Student: The target is Rsd/AlgQ, a regulator of the RNA polymerase sigma(70) subunit, with this sequence: MLAEAIIPEGVHSKALPDLVTKLYLERGTLLRRLHAIDLRPRPIAERLHQLEELCQSLVDYFALGHFEVFTALRTHRHGTRLRRLLSELDDPLADTARIAVEFNDRYGGERTRRFDQLPRDIEQLRAALVARLELEDRLLATLRA

The starting minibinder is: MKYIEIAEKLFKIKLKRILKNGNNSAAVKELLEYVEVFLDSIEGEPDEETEELFEKVKELIEQ

Here is the predicted structure of the unmutated complex.
């Protein structure tokens, strides 16, 4: 990219520690919004707003991972073990992202007047996020070692 | 395959959000950073929808 050609490789406009900080901040926002979804009856406009905010945070979190954090990890020269681990985790990371994208397809920008599957879909999303955060934490722990 | 498809789906969602919201400086800056990373990360061509969305975003940015 133009910015990468001018800025040293592996650093866009932020260093890897700054990207990790941003990841954790956005993780907190995503988890708070997910936790706020309960299954009690609510006015439809309120439910649609909650789901819109959740889906925005969800997509932002996964895009930050794909486009910024994992890209920076792949260009880190001290990380033969890190690059190997990231390659091994590629499929499970992608699986969690698929679930997030499918959730966004159902609730994030399409007609979302149908909530009969929301309890199951929320449970599936929570499980995917647990798995995703564990995978990410394994990658980030490798940076400490 | 899976990784490439997921990255493209995330990228398309970000494009659609900009078109819907009519955003400018901050969202555009983030998008431009993602464009170059996205294109470098795929080994093939973006699908037709992605190219159409990107052209529309470019027109939005240039007005």
């Amino acid at each position: 990219m133009l910015a990468e050609a001018i800025i040293p490789e592996g650093v866009h406009s932020k260093a890897l520690p700054d990207l990790v900080t941003k990841l954790y901040l956005e993780r907190g926002t995503l988890l708070r919004r997910l936790h706020a979804i309960d299954l009690r009856p609510r006015p439809i406009a309120e439910r649609l707003h909650q789901l819109e905010e959740l889906c925005q945070s969800l997509v932002d979190y996964f895009a930050l991972g794909h486009f910024e954090v994992f890209t920076a990890l792949r260009t880190h020269r001290h990380g033969t073990r890190l690059r190997r681990l990231l390659s091994e985790l590629d499929d499970p990371l992608a699986d969690t992202a698929r679930i997030a994208v499918e959730f966004n397809d159902r609730y994030g920008g399409e007609r979302t007047r149908r909530f009969d599957q929301l309890p199951r879909d929320i449970e599936q999303l929570r499980a995917a996020l647990v798995a995703r955060l564990e995978l990410e934490d394994r990658l980030l722990a490798t940076l400490r070692a | 395959m899976k990784y490439i498809e997921i990255a493209e789906k995330l990228f398309k969602i970000k494009l659609k959000r900009i078109l819907k919201n009519g955003n400018n400086s901050a969202a555009v800056k983030e998008l431009l950073e993602y464009v170059e990373v996205f294109l470098d990360s795929i080994e093939g061509e973006p699908d037709e929808e992605t190219e159409e969305l990107f052209e529309k975003v470019k027109e939005l940015i240039e007005q």

Where does it sit?

Tutor: Its first two helices lie on a mostly helical target surface, where Val59, Phe62, His66, Phe67 and Val101 are flanked by the acidic Asp60, Glu68 and Asp90. All structures and effects here are computer predictions, with no lab measurement. Edited residues are always the binder's, and their contact partners the target's.

Student: The first design makes Y3K, I13Q and L31F. Tyr3 rests on His66 and Asp90, Ile13 on Val59 and Val101, and Leu31 has no steady partner. What happens?

Tutor: Predicted affinity rises sharply, making this the incumbent, the design that further edits build on. The pose shifts. Lys3 forms salt bridges with Asp90 and Asp91, Gln13 keeps its packing and adds hydrogen bonds to Asn104, Asp105 and the Val101 backbone, and Phe31 reaches Phe67 and Glu68. Any of the three may contribute.

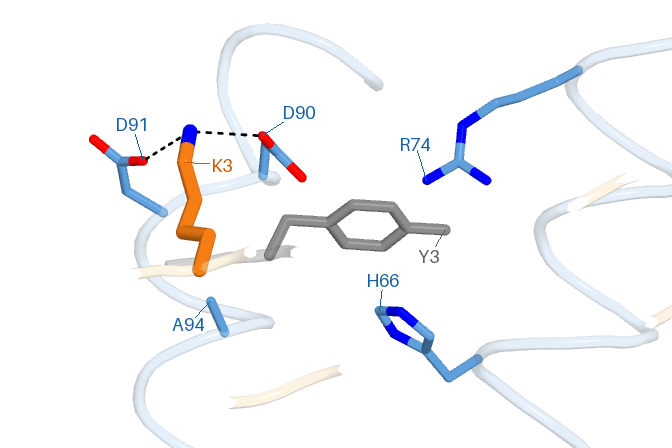
Y3K near Asp90 and Asp91, with the old side chain gray, the new one orange and target residues blue. Dashes in these pictures mark polar contacts in a single prediction; a bond that most other predictions lack is treated as absent in the text.

Student: What about L10F, R17D, K20R and Y34A? Leu10 nestles among Phe62, Ala63, His66, Phe67 and Val101. Arg17 and Lys20 pair with Glu52, and Tyr34 touches Val11, His12, Leu19, Glu68 and Thr71.

Tutor: This is predicted to bind far worse, and no reliable pose emerges. Phenylalanine may crowd the pocket, aspartate brings negative charge toward Glu52, and alanine gives up a broad contact.

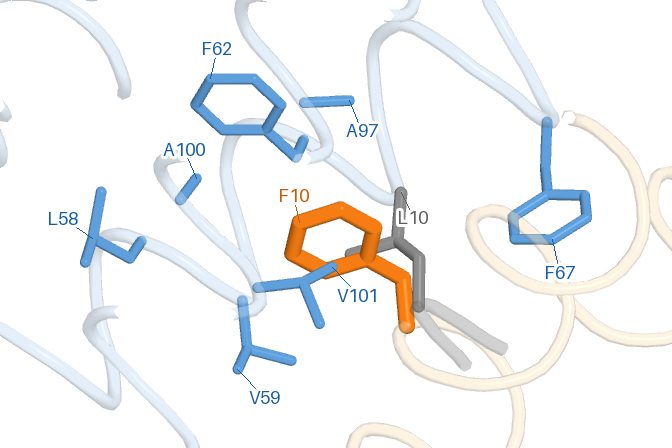
L10F among target residues Val59, Phe62, Phe67 and Val101.

Student: Suppose L10F comes with M1E and E30T instead. Met1 lies on Arg98 and Glu102, while Glu30 pairs with the target's Lys14 but sits near Glu68.

Tutor: It badly underperforms in silico, again without a dependable pose. The shared L10F makes crowding a reasonable suspicion, though neither design isolates it.

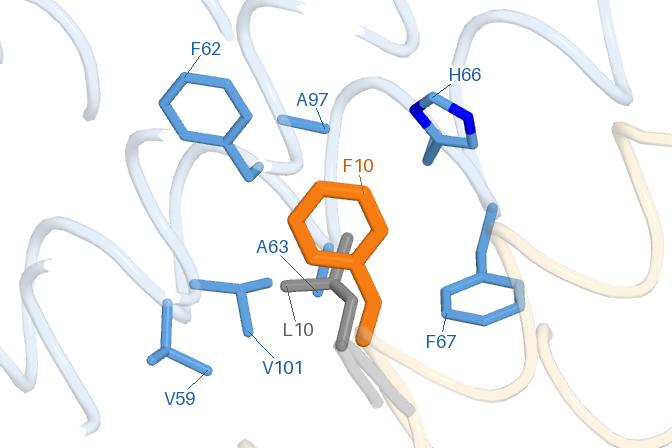
L10F beside target residues Phe62, Ala63, His66 and Phe67.

Student: How about K3E, K9L and A27S? Lys3 pairs with Asp90 and Asp91, Lys9 pairs with Asp105 and touches Val101, and Ala27 grazes Lys22.

Tutor: Predicted affinity holds about level, and the incumbent stays. Glu3 sits near the like-charged Asp90 but finds Arg74, and the binder's Lys2 picks up Asp95. Leu9 keeps Val101, and Ser27 still grazes Lys22. The new salt bridges may offset the lost ones.

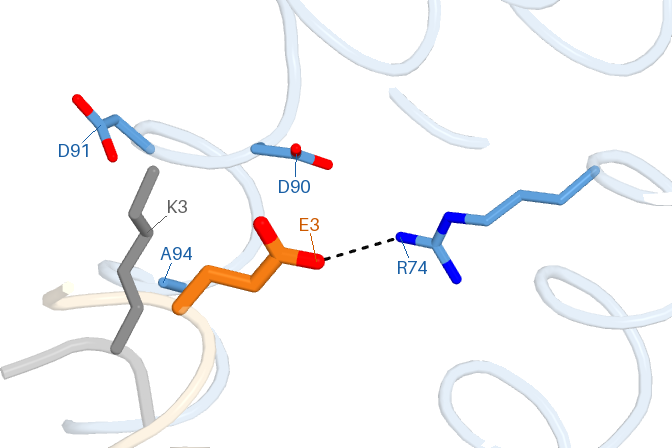
K3E near target residues Arg74, Asp90 and Asp91.

Student: Next come K9R, Q13Y and Y34D. Lys9 and Gln13 both engage Val101 and Asp105, and Tyr34 spreads from Val11 to Thr71.

Tutor: They are predicted to diminish binding greatly. Arg9 preserves its contacts, but Tyr13 loses Val101 and the hydrogen bond to Asn104. Asp34 touches only Glu68, so lost packing and charge repulsion probably both hurt.

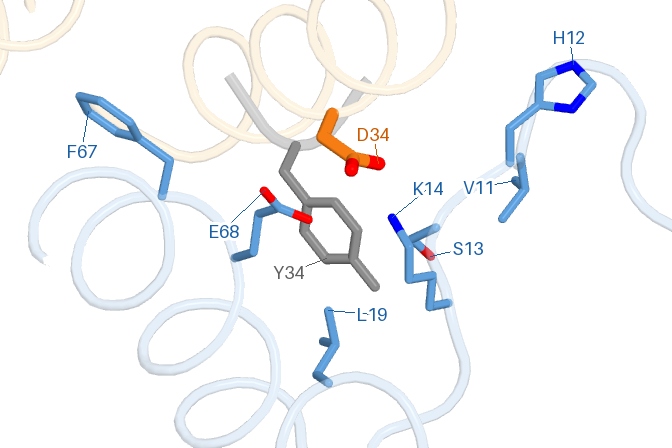
Y34D near target residues Val11, His12, Leu19 and Glu68.

Student: And A7H, K9Y, R17K and F38I? Ala7 touches His66, Lys9 pairs with Asp105, and Phe38 meets Phe67. Arg17 pairs with Glu52, lies along Cys55, Gln56 and Val59, and hydrogen-bonds to Gln56 and Asn104.

Tutor: Predicted affinity falls steeply. His7 and Tyr9 make new hydrogen bonds and Ile38 still meets Phe67, but Lys17 has only a salt bridge to Asp60, and Lys3 loses Asp91. Positive charge alone apparently cannot replace arginine's packing, although the other edits cloud that inference.

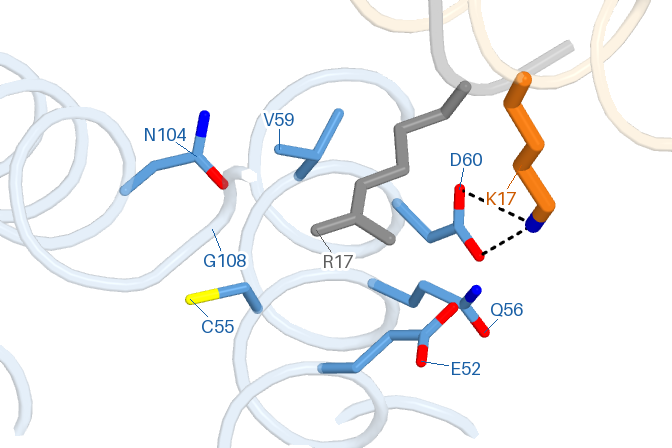
R17K near target residues Glu52, Gln56 and Asp60.

Student: Take F11M, R17E, F31S and Y34A. Phe11 and Phe31 both lean on Phe67, while Arg17 and Tyr34 have those broad contacts.

Tutor: The design is predicted to bind worse, and its pose shifts. Met11 retains Phe67, but Glu17 approaches the like-charged Asp60, Ser31 only hydrogen-bonds to Glu68, and Ala34 touches Glu68 alone. Repulsion and thinner packing are plausible causes.

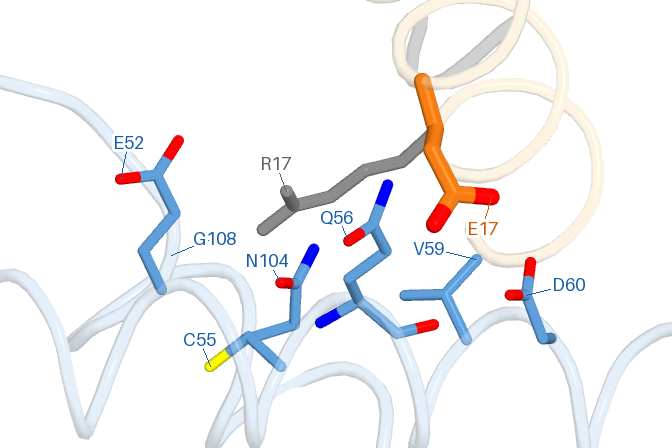
R17E near target residues Glu52, Gln56 and Asp60.

Student: What do I6E, E33W and Y34W do? Ile6 sits against Ala94, Ala97 and Arg98, Glu33 brushes Val11, and Tyr34 hydrogen-bonds to the Val11 backbone.

Tutor: Predicted affinity drops a long way, leaving no trustworthy pose. Glutamate may suit the two alanines poorly, and adjacent tryptophans may be too bulky.

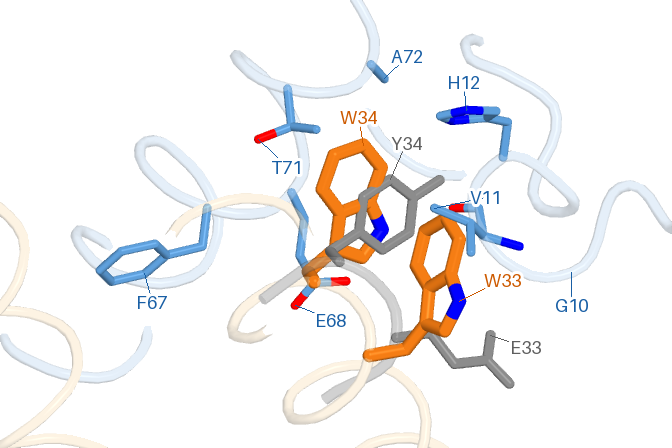
Y34W and E33W overlaid on the earlier pose, near target residues Val11, His12 and Glu68.

Student: Consider L10D, K14Q and N21Y. Leu10 fills its pocket, the binder's Lys14 pairs with Asp60, and Asn21 hydrogen-bonds to Gln56.

Tutor: This heavily underperforms in silico, and the binder lands elsewhere. Asp10 meets His35 and Arg126, while Gln14 and Tyr21 both contact Tyr24. The cost of burying aspartate in a largely nonpolar pocket may drive it from the original site.

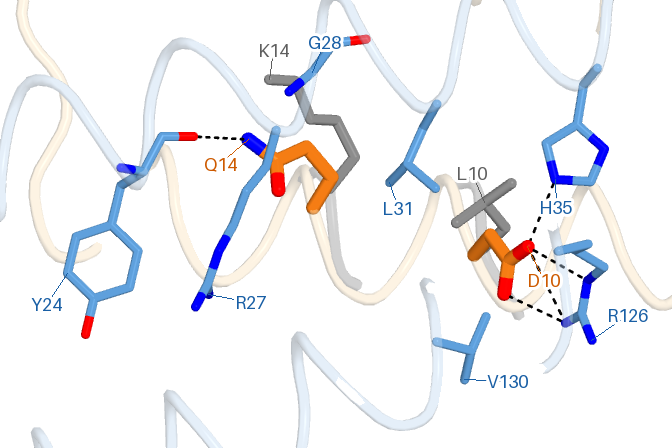
L10D and K14Q, with the old binder overlaid on the new pose, near target residues Tyr24, His35 and Arg126.

Student: Now N21Y comes with R17Y and V37F. Asn21 contacts Gln56, Arg17 stretches between Glu52 and Asn104, and Val37 touches Thr71.

Tutor: These are predicted to boost binding, and all three enter the incumbent. Tyr17 keeps the packing on Cys55, Gln56 and Val59 and the hydrogen bond to Asn104. Tyr21 hydrogen-bonds to Glu52, and Phe37 reaches Pro8, Val11 and His12. The rings probably cover more surface, and position 17 evidently can do without a charge.

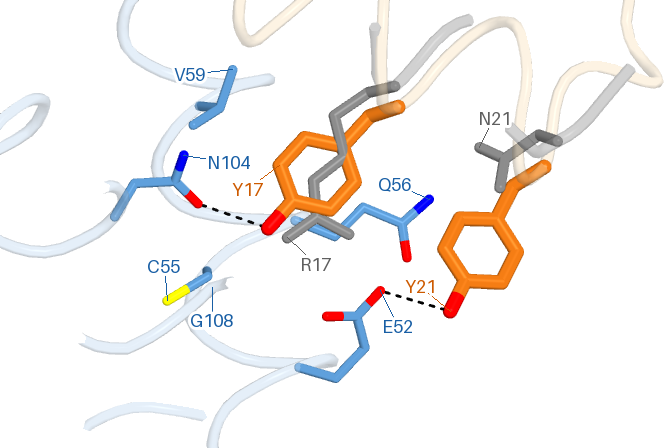
R17Y and N21Y near target residues Glu52, Gln56, Val59 and Asn104.

Student: From there, what about Y17L, K20I and S41M? Tyr17 has those contacts, Lys20 pairs with Glu52 and Glu110, and Ser41 has no regular partner.

Tutor: The design is predicted to bind much worse, with its placement uncertain. Leucine cannot hydrogen-bond to Asn104 and isoleucine cannot form salt bridges, so either loss might be responsible.

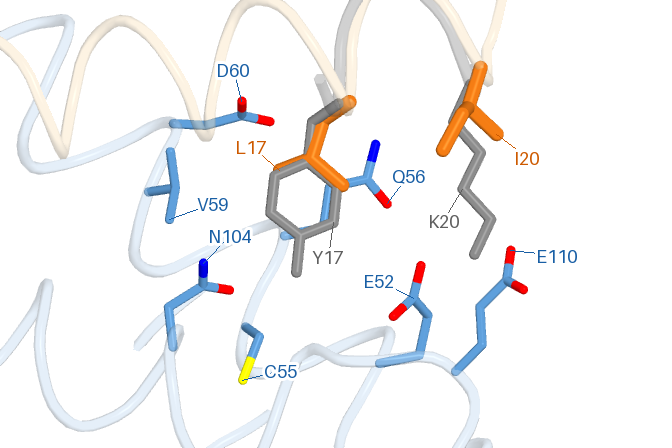
Y17L and K20I overlaid on the earlier pose, near target residues Glu52, Asn104 and Glu110.

Student: How do M1F, E30A and F31L fare? Met1 lies on Arg98 and Glu102, Glu30 now pairs with Lys22, and Phe31 touches Phe67.

Tutor: Predicted affinity falls markedly. None of the new residues keeps a steady contact, and Lys9 loses Asp105 too. Several losses around the edge of the interface may add up.

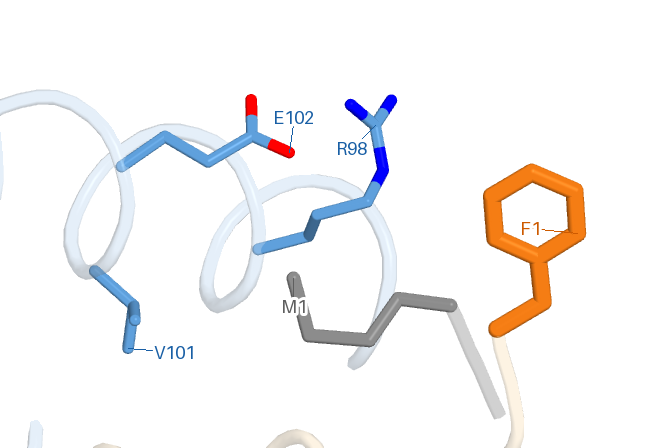
M1F near target residues Arg98, Val101 and Glu102.

Student: And K3R, Q13V and Y17L? Lys3 pairs with Asp90 and Asp91, and Gln13 and Tyr17 both hydrogen-bond to Asn104.

Tutor: They are predicted to diminish binding severely, and no convincing pose forms. Arginine preserves the charge, so I suspect the other two, which remove the polar groups facing Asn104 and Asp105.

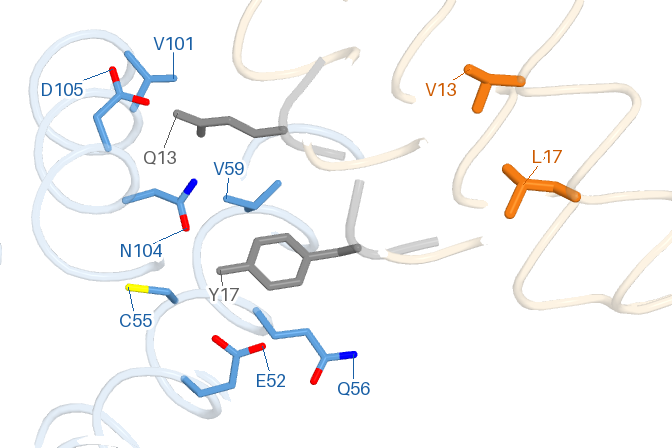
Y17L and Q13V overlaid on the earlier pose, near target residues Val101, Asn104 and Asp105.

Student: What follows from F11L, E30T, S41E and K58R? Phe11 touches Phe67, Glu30 pairs with Lys22 near the like-charged Glu68, and neither Ser41 nor Lys58 has a steady partner.

Tutor: This outperforms the incumbent in silico and replaces it. Leu11 keeps Phe67, Thr30 just skims Glu68, Glu41 pairs with Arg74, and Arg58 makes no lasting contact. The new salt bridge and reduced repulsion may both help. E30T's earlier poor showing may therefore reflect the edits beside it.

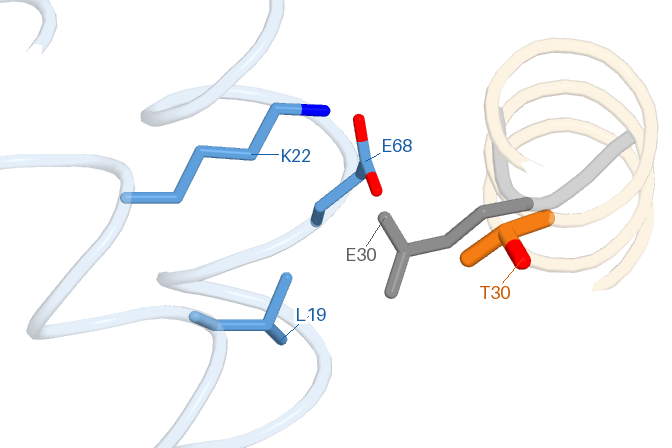
E30T near target residues Leu19, Lys22 and Glu68.

Student: Then there are L10E, Y21H and Y34L. Leu10 occupies its pocket, Tyr21 engages Glu52 and Gln56, and Tyr34 touches His12, Leu19, Glu68 and Thr71.

Tutor: Predicted affinity plunges, and the pose is unresolved. Like aspartate, glutamate probably fits Leu10's pocket poorly, though shrinking the two tyrosines may also cost contact.

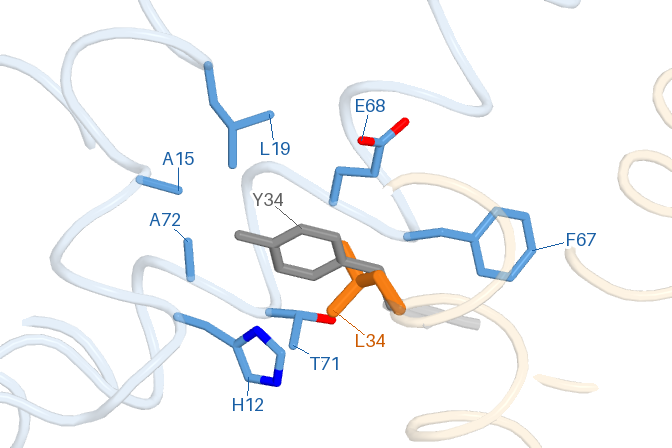
Y34L overlaid on the earlier pose, near target residues His12, Leu19 and Glu68.

Student: What about K29I, Y34F and F37L? Lys29 has no steady partner, Tyr34 hydrogen-bonds to the His12 backbone, and Phe37 touches His12, Thr71 and Thr75.

Tutor: The design is predicted to bind about as well, so the incumbent stays. Ile29 remains unengaged, and Leu37 keeps only His12. Phe34 loses the hydrogen bond but lies against Ala15, Leu19, Glu68, Thr71 and Ala72, suggesting that the ring matters more than the hydroxyl.

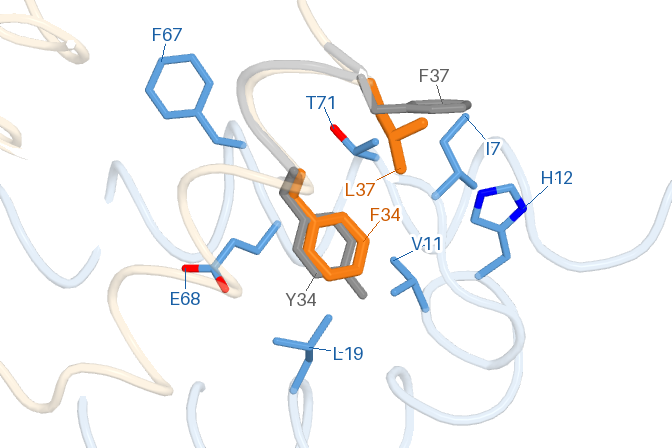
Y34F and F37L near target residues His12, Leu19 and Thr71.

Student: And Y17S, Y21K, Y34V and E41D? Tyr17 and Tyr21 both cover Gln56, Tyr34 spans His12 to Thr71, and Glu41 pairs with Arg74.

Tutor: This underperforms in silico. Ser17 hardly reaches the target, Lys21 swaps Glu52 for Asp60, Val34 touches only Val11 and Phe67, and Asp41 loses Arg74. Reduced coverage and reach are the likely reasons.

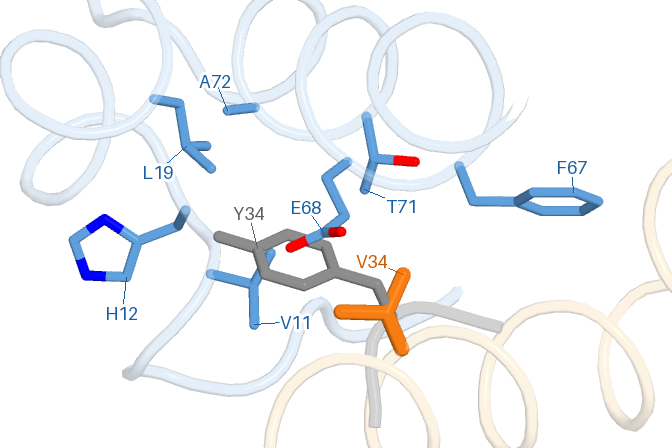
Y34V near target residues Val11, His12 and Phe67.

Student: Which design comes out best overall?

Tutor: The one carrying Y3K, F11L, I13Q, R17Y, N21Y, E30T, L31F, V37F, S41E and K58R. It is predicted to bind far better than the start, with a confidently modelled interface. Its sequence is: MKKIEIAEKLLKQKLKYILKYGNNSAAVKTFLEYVEFFLDEIEGEPDEETEELFEKVRELIEQ

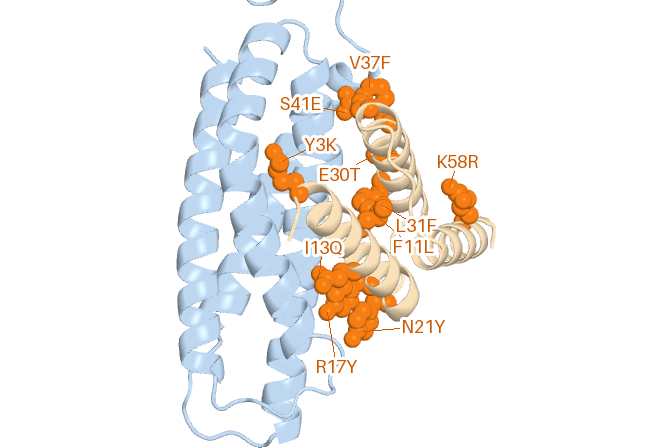
The final complex, with the target pale blue, the binder pale orange and side chains that differ from the start as orange spheres.

Student: So what does this target want from a binder?

Tutor: The predictions favor a nonpolar center, with the binder's Leu10 in the pocket, Ile6 nearby, and Leu11, Phe31 and Phe38 around the target's Phe67. Binder position 34 suits tyrosine or phenylalanine. Positions 13 and 17 suit side chains that both pack and hydrogen-bond near the target's Asn104, such as Gln13 and Tyr17, with Tyr21 extending the contact to Glu52.

At the edges, they favor complementary charges: binder Lys14 for target Asp60, Lys20 for Glu52 and Glu110, and Glu41 for Arg74. Binder positions 3 and 9 appear more flexible.

They disfavor acids or phenylalanine at position 10, acids, leucine, lysine or serine at 17, and small, aliphatic or oversized residues at 34. Since every design combines several edits, these preferences remain inferences.